Antibody Fv design against ribosomal protein uL10

The target is large ribosomal subunit protein uL10 from the Terrabacteria group, possibly a single domain of it: MSREQTLSVKQEEVDALVGRMKDAKAVLVAEYRGLTVLKTEELRRLLRKEGCELIVAKNNISRRAAQACGFGAIDQDLKGPNGIIVSRKDPIVGARILNDFIRKNVKLVIKSGVVDGDYYNPAQIKMIATMPPKPVLLAMLASQLYAPLSALAYGLDQIANQKQ

The starting Fv is: VH: DVQLKQSGPGLVQPSQSLSITCTVSGFSLSLGIIHWVRQSPGKGLEWLGVIQKNGSTAYNAAFISRLTISKDNSKSQVFFKMNSLQANDTGIYYCGRHIILIGMPYWGQGTSVTVSS VL: DIQMTQTTSSLSASLGDRVTISCRASQDIGKTLNWYQQKPDGTVKLLIYYAKFLQSGVPSRFSGSGSGTDYSLTISNLEQEDIATYFCQQYWTENVTFGGGTKLEIK

Co-folded model of the target and the binder:
């Protein structure tokens, strides 16, 4: 295969990966050395249930696709055997799944991620994954409509005015 | 680098409106969450409201009747308007960018507002 | 709303001292607690996020601790530049709230 043909095939691989990554709410990098096929498929199933995807691609292809999608901050972390976890609907759910999976499968290592447009190191991803869920204001309002506490009345007022 | 630059008048007469523009750079405003806070003499910092990525807002109940926050993503500008100012509205008004986990690491320089007698 | 209480409004200390500033939340806030420094010129800087983590560029003489409702900021080896007012802030809810502040002065 000529040099020009090789570059064209690599560009097609980049373009395909861009299509899978664009508009993602979060992109995480995880090293999975030594994870069995069975455990890898278990992880894929858990991720798929929540609108996430585990992608395995050559690191050079992943770097180019990440740059094209605005996730280039992960380039320095794409060394060794990596999987890329793409979350399209929820910026946090992929981190929670990975963190929970790691507790049972210590061979998986989170290296970094871009969450909601910002870069995070491994310790920060773990903190995001374990953060208490902040109440959605509307959900908190619904659960507290019958609460007798006057301190919570301001939250109800804010939601009602926001919807005007 | 992320920056928030504030503009607006420093002296306001009673019963008039305050308008502050927060111009952001170093990030896309369509992906940003912007809070407004003020500091009044003796009261410390008060949260006033927030505008979300999608443009939805939430306000402190004490200010909701007279406060409007809006934005223009294409201009990278967030607009703060508060009506019916009184002497106790004197203080320093800040915009700040919220980041998941970290809170508010980036603040505007502040707009000092004096409401004359 | 979640009330944040800093019972000490003003504090005097000498250069080199170790200073601790306390903050109490009216409910468990799950370590979603920040510390801010406001200099006399009005500029505000994040020091500590998530109760104990140092923001980039903040000197290691600052540290945070606490959980549940009780949190503290510690400044070891106090320096002249540390003259400021220190605020805690919860971000457990979208309606964030701040402590009343602790003004730190050098003797």
């Amino acid at each position: 295969m000529s040099r020009e043909q090789t570059l064209s095939v690599k560009q097609e691989e980049v373009d395909a990966l861009v299509g899978r990554m664009k508009d993602a709410k979060a992109v995480l990098v995880a090293e999975y050395r030594g994870l069995t096929v069975l455990k890898t498929e278990e992880l894929r199933r858990l991720l798929r249930k929540e609108g996430c995807e585990l992608i395995v691609a050559k690191n050079n292809i992943s770097r180019r696709a990440a740059q094209a999608c605005g996730f280039g901050a992960i380039d320095q972390d794409l060394k060794g055997p990596n999987g890329i976890i793409v979350s399209r609907k929820d910026p946090i759910v992929g981190a929670r799944i990975l963190n929970d999976f790691i507790r049972k499968n210590v061979k998986l290592v989170i290296k970094s991620g871009v969450v909601d447009g910002d870069y995070y190191n491994p310790a920060q991803i773990k903190m995001i994954a374990t953060m208490p869920p902040k109440p959605v204001l509307l959900a908190m309002l619904a659960s507290q409509l019958y609460a007798p506490l006057s301190a919570l009345a301001y939250g109800l007022d804010q939601i009602a005015n926001q919807k005007q | 680098d992320v920056q928030l630059k504030q503009s607006g008048p420093g002296l306001v007469q009673p019963s008039q409106s305050l308008s502050i523009t927060c111009t952001v750079s170093g990030f896309s405003l369509s992906l940003g969450i912007i809070h407004w806070v003020r500091q009044s003499p003796g009261k410390g910092l008060e949260w006033l409201g927030v505008i979300q990525k999608n443009g939805s807002t939430a306000y402190n109940a004490a200010f909701i009747s007279r406060l409007t926050i809006s934005k223009d993503n294409s201009k990278s500008q967030v607009f703060f308007k508060m009506n019916s100012l009184q002497a106790n509205d004197t203080g320093i008004y800040y915009c700040g960018r919220h980041i998941i986990l970290i809170g508010m690491p980036y603040w505007g320089q502040g707009t000092s507002v004096t409401v004359s007698s | 709303d979640i009330q944040m209480t800093q019972t000490t409004s003003s504090l005097s200390a000498s250069l080199g001292d170790r200073v601790t500033i306390s903050c109490r939340a009216s409910q468990d806030i799950g370590k979603t607690l920040n510390w801010y420094q406001q200099k006399p010129d009005g500029t505000v800087k994040l020091l500590i996020y998530y109760a104990k983590f140092l923001q980039s560029g903040v000197p290691s003489r600052f540290s945070g601790s606490g959980s549940g409702t009780d949190y503290s900021l510690t400044i070891s080896n106090l320096e002249q530049e540390d003259i400021a007012t220190y605020f805690c802030q919860q971000y457990w809810t979208e309606n964030v709230t701040f402590g009343g502040g602790t003004k730190l002065e050098i003797k």

The site spans a loop with P91 and I92, a loop and strand running from V115 to Y120, and a largely helical stretch from A123 to Y146. Initially, HC K53 and HC R97 form salt bridges with D116 and D118, the CDR-H3 tip lies against the strand and neighboring helix, and the light chain reaches Q124, M127, M131 and P132.

Residues marked HC or LC belong to the antibody's heavy or light chain, numbered sequentially along each; unmarked residues are the target's. Each design is compared with its parent, the best design so far. All structures and binding effects here are computed by a model rather than measured.

1. What does HC I99M do in CDR-H3? It is predicted to boost binding. Isoleucine rests against D118 alone, whereas methionine also reaches Y120. Its longer, unbranched side chain plausibly fits better against the aromatic ring. The pose shifts and LC Y50 loses contact with M127, but this design becomes the parent.

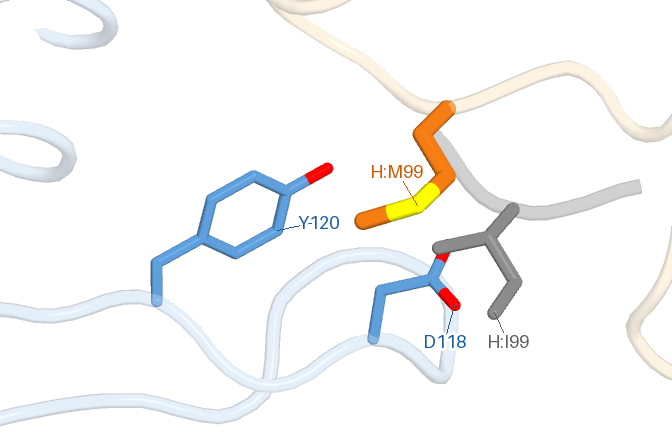
HC I99M is shown with target D118 and Y120, with the old side chain in gray, the new one in orange and target residues in blue. Throughout, dashed lines are the polar contacts of just the one model drawn; the discussion ignores those that don't recur across predictions.

2. How does HC G32K, in CDR-H1, affect binding? The model predicts a boost. Glycine makes no consistent contact, while lysine, in an adjusted pose, forms a salt bridge with D118 and a hydrogen bond to the D116 backbone. A long, positively charged side chain appears well suited to this acidic patch. The replacement is carried forward.

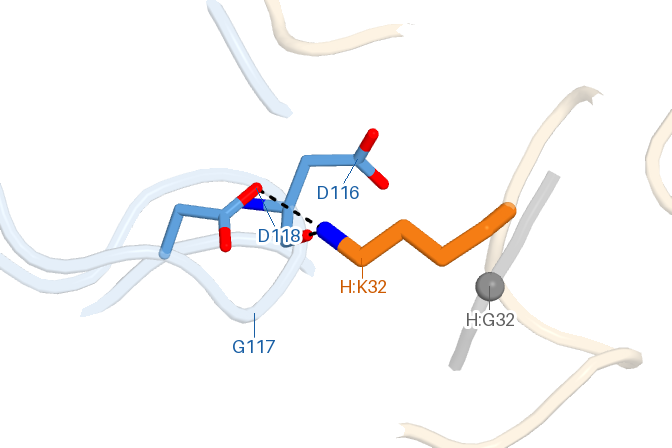
HC G32K is shown with target D116, G117 and D118.

3. What follows from HC Q52M/L101K, in CDR-H2 and CDR-H3? Predicted binding is about the same. Neither residue at HC 52 engages the target steadily. At HC 101, lysine keeps leucine's contacts with I128 and M131, presumably through its hydrocarbon stem, but loses Q124 and M127. As the Fv moves, HC I102 gains Y120, while HC I100 leaves I128 and LC W92 leaves P132. Gains and losses may offset each other, and the parent stays.

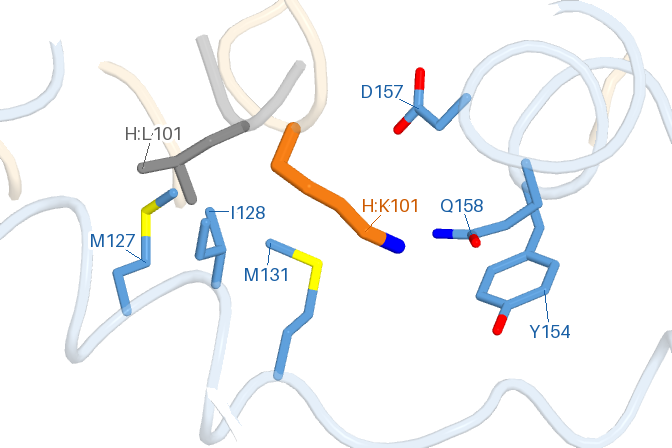
HC L101K is shown with target residues including M127, I128 and M131, with the parent overlaid on the new pose.

4. Does LC F53Y, which adds a hydroxyl in CDR-L2, matter? It leaves predicted binding essentially unchanged. Tyrosine keeps phenylalanine's contact with M127 and adds A123. In the shifted pose, HC K32 gains a salt bridge with D116, and HC I33 and HC K53 reach S143, but CDR-H3 loses contacts with P91, Q124 and I128. Either ring seems adequate beside M127, and the replacement is not kept.

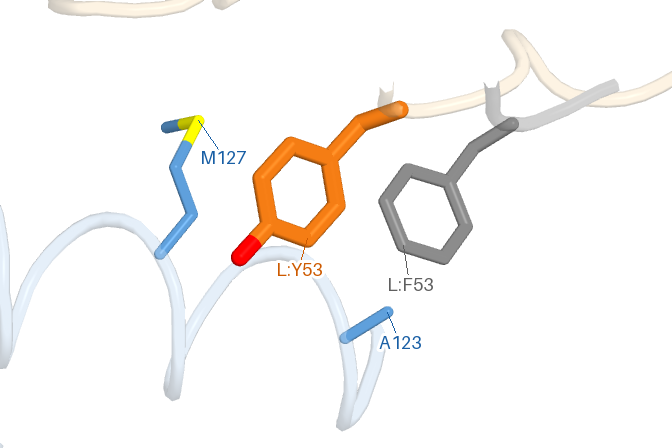
LC F53Y is shown with target A123 and M127.

5. What happens with LC W92R in CDR-L3? Little change in binding is predicted. Tryptophan lies against P132, which arginine only grazes after the pose shifts. Aromatic rings often stack well on proline, but this contact apparently contributes little. The parent is retained.

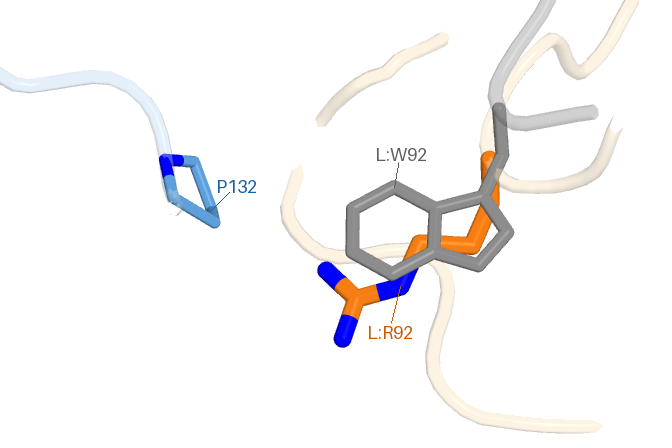
LC W92R is shown with target P132, with the parent overlaid on the new pose.

6. How does HC M99K/L101N fare in CDR-H3? The pair is predicted to diminish binding. Lysine preserves methionine's contacts with D118 and Y120 and adds a hydrogen bond to the Y119 backbone. Asparagine keeps I128 and M131 but loses Q124 and M127, while HC I102 gains Y120 and HC I100 leaves I128. Design 3 has similar losses without a penalty, so those alone do not explain the result. Partly burying a charge or a polar amide may be costly, though the two effects cannot be separated. Both replacements are dropped.

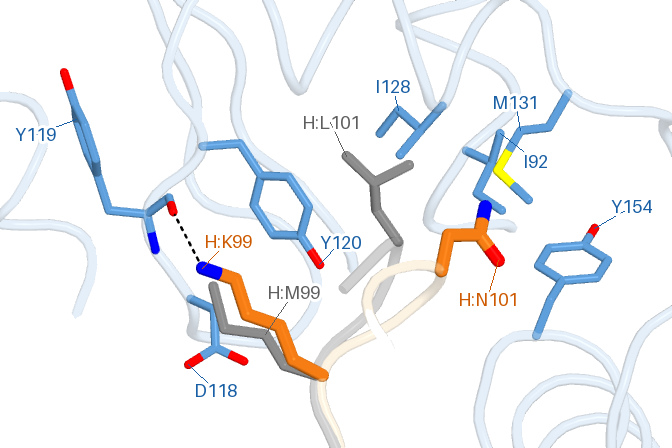
HC M99K/L101N is shown with target residues including D118, Y119, Y120, I128 and M131, with the parent overlaid on the new pose.

7. What is the effect of LC W92Y? Binding is predicted to hold steady. The pose shifts, and tyrosine meets P135 where tryptophan meets P132. Together with design 5, this suggests a tolerant position. The parent keeps its tryptophan.

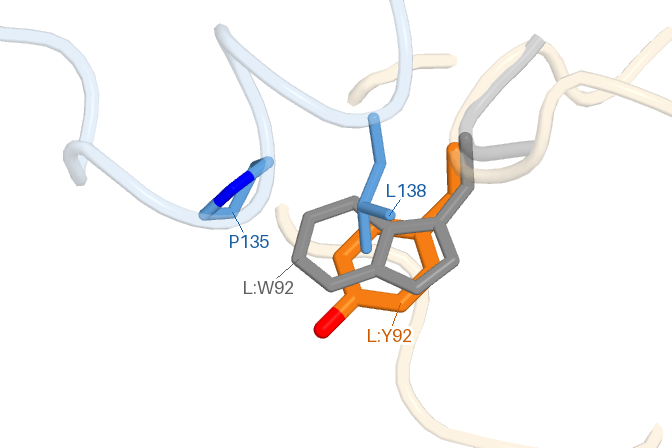
LC W92Y is shown with target P135 and L138, with the parent overlaid on the new pose.

8. What does HC H98W/I100L do in CDR-H3? This design is predicted to boost binding. Neither residue at HC 98 makes a lasting target contact. At HC 100, leucine retains P91, D116 and the backbone hydrogen bond to Y120, and trades I128 for I92 and A139. HC L101 also moves, leaving Q124 and M127 for I92, V136 and A139. The loop tip seems to settle more fully into a hydrophobic patch. Leucine's different branching could allow this, or tryptophan could reshape the loop, so neither can be credited alone. Both enter the new parent.

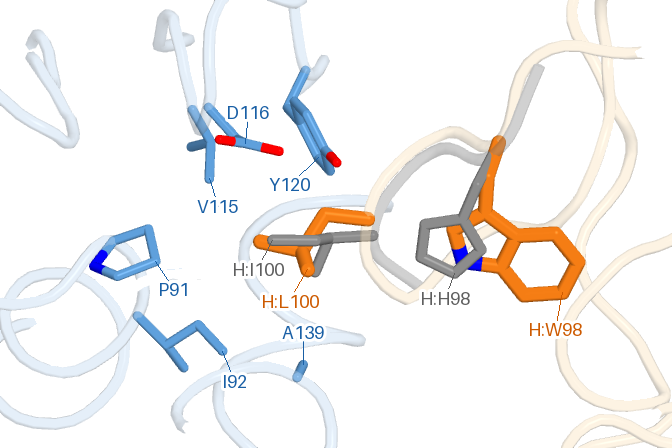
HC H98W/I100L is shown with target P91, I92, V115, D116, Y120 and A139.

9. What comes of combining HC R97N in CDR-H3 with LC E94F in CDR-L3? Predicted binding is diminished. Arginine's salt bridge with D118 gives way to a glancing contact from the shorter, neutral asparagine. Phenylalanine rests on A142, whereas glutamate only brushes L138. In the new pose, HC S56 reaches the L145 backbone and HC I102 meets M127, but HC L101 leaves A139, and the hydrogen bonds from HC K32 to D116 and LC Y49 to Q124 disappear. The lost salt bridge is a plausible cause, although it is not isolated. The parent stands.

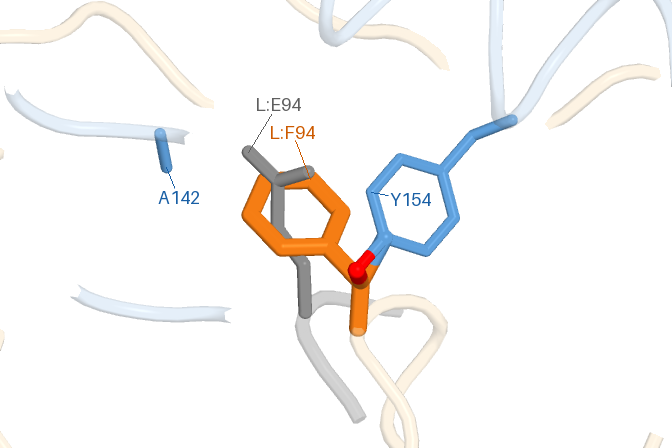
LC E94F is shown with target A142 and Y154, with the parent overlaid on the new pose.

10. Does HC N54D, in CDR-H2, alter binding? The prediction is about level with the parent's. Asparagine only skims L145 and Y146, and aspartate has no regular contact. The position probably lies too far out for the added charge to matter, and the replacement is not adopted.

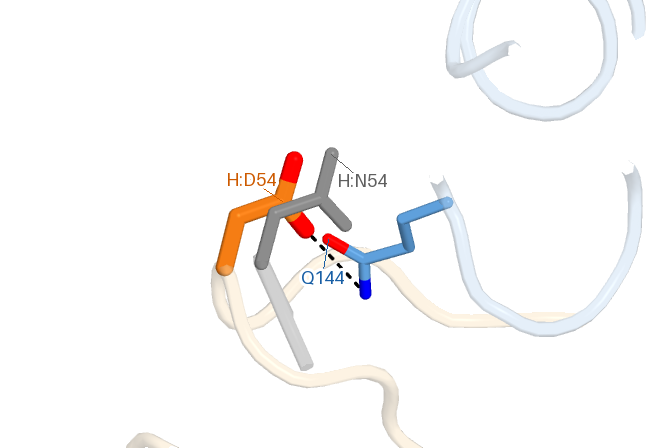
HC N54D is shown with target Q144, with the parent overlaid on the new pose.

11. How does HC K53R, also in CDR-H2, compare with the parent? The two are predicted to bind similarly. Lysine forms a salt bridge with D116, but arginine scarcely reaches it in the shifted pose. This bridge may therefore be dispensable, at least while a positive charge remains nearby. Lysine stays.

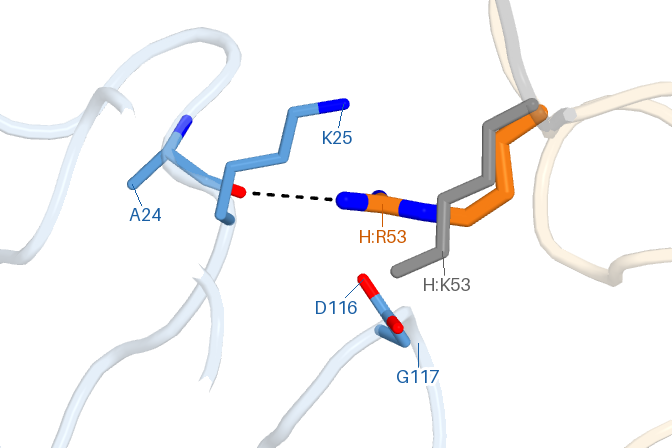
HC K53R is shown with target residues including D116 and G117, with the parent overlaid on the new pose.

12. What does LC Y91H do in CDR-L3? It is predicted to diminish binding. Tyrosine sits against M131, while histidine instead hydrogen-bonds to K134 through both backbone and side chain. The pose changes: HC I102 gains M127, but HC L100 loses A139 and HC L101 loses V136 and A139. The new polar bonds apparently fail to make up for the lost hydrophobic packing, so tyrosine is retained.

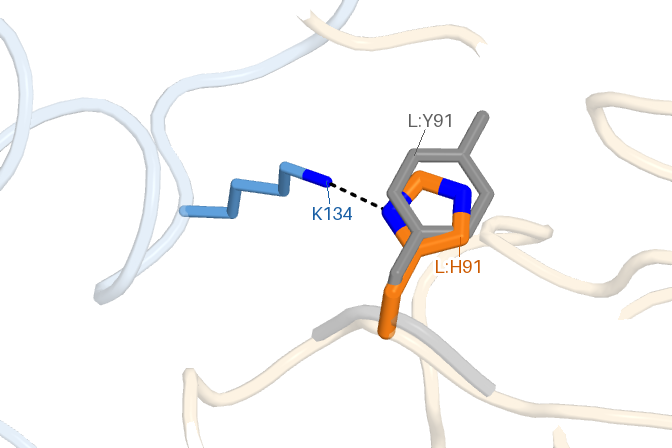
LC Y91H is shown with target K134, with the parent overlaid on the new pose.

13. What happens when HC N54D/LC Y91H are combined? The model predicts diminished binding. Aspartate again sits clear of the target, histidine exchanges M131 for K134, and CDR-H3 loses the same contacts with V136 and A139. Designs 10 and 12 point to the histidine as the likely cause. The parent is unchanged.

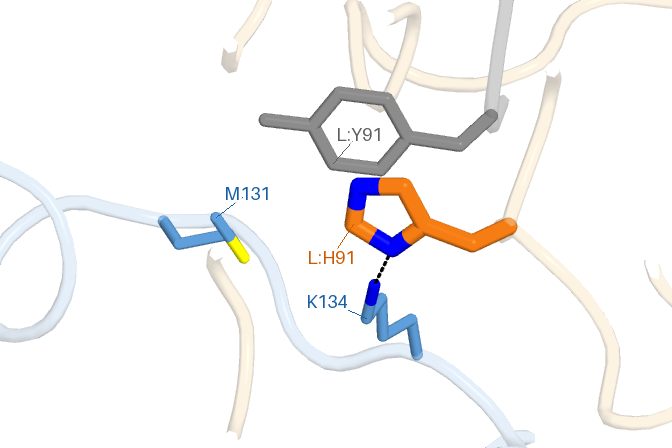
LC Y91H is shown with target M131 and K134.

14. How does HC K32H/I102L, in CDR-H1 and CDR-H3, fare? No appreciable change in binding is predicted. Histidine replaces lysine's bonds to D116 and D118 with hydrogen bonds to D118 and the G117 backbone, and also lies against G117. Leucine makes only marginal contact with Y120 and Q124, where isoleucine sits snugly. HC L100 loses P91, D116 and A139, while HC K53 gains packing against D116 and HC L101 gains packing and a backbone hydrogen bond with Y120. These exchanges may balance out, and neither replacement is kept.

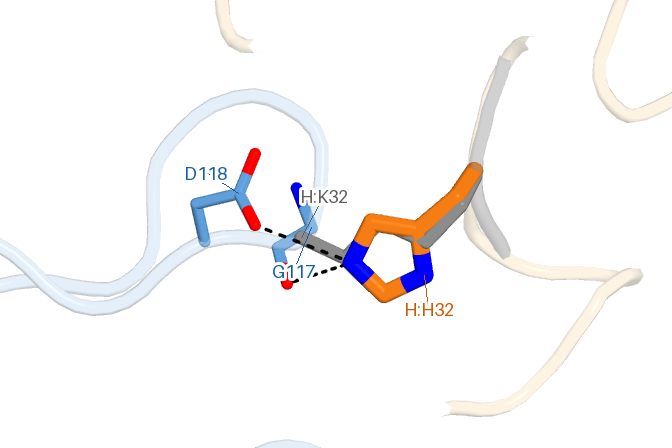
HC K32H is shown with target G117 and D118, with the parent overlaid on the new pose.

The best design overall is design 8, carrying HC G32K/H98W/I99M/I100L and the original light chain. It is predicted to bind far better than the starting Fv, with a confidently modelled interface.

Its sequence is: VH: DVQLKQSGPGLVQPSQSLSITCTVSGFSLSLKIIHWVRQSPGKGLEWLGVIQKNGSTAYNAAFISRLTISKDNSKSQVFFKMNSLQANDTGIYYCGRWMLLIGMPYWGQGTSVTVSS VL: DIQMTQTTSSLSASLGDRVTISCRASQDIGKTLNWYQQKPDGTVKLLIYYAKFLQSGVPSRFSGSGSGTDYSLTISNLEQEDIATYFCQQYWTENVTFGGGTKLEIK

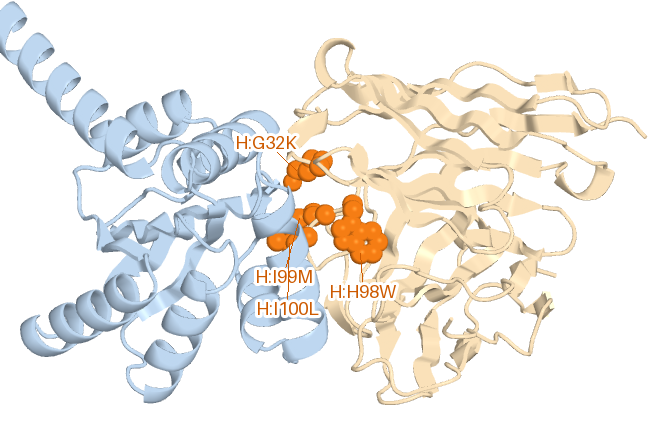
The final complex is shown with the target in pale blue, the Fv in pale orange and side chains that differ from the start as orange spheres.

For this target, the predictions favor a hydrophobic CDR-H3 tip flanked by positive charge. Methionine at HC 99 covers D118 and Y120, and leucines at HC 100 and 101, alongside HC W98, occupy the patch formed by P91, I92, I128, M131, V136 and A139. HC K32 and HC R97 pair with D118, and HC K53 with D116, though a hydrogen-bonding histidine at HC 32 is tolerated together with HC I102L. Light-chain aromatics cover M127 and M131, with tyrosine preferred over histidine at LC 91, while HC 53, HC 54, LC 53 and LC 92 accept the replacements tried. The predictions argue against LC Y91H and the pairs HC M99K/L101N and HC R97N/LC E94F, each of which adds a hydrogen bond yet is expected to diminish binding.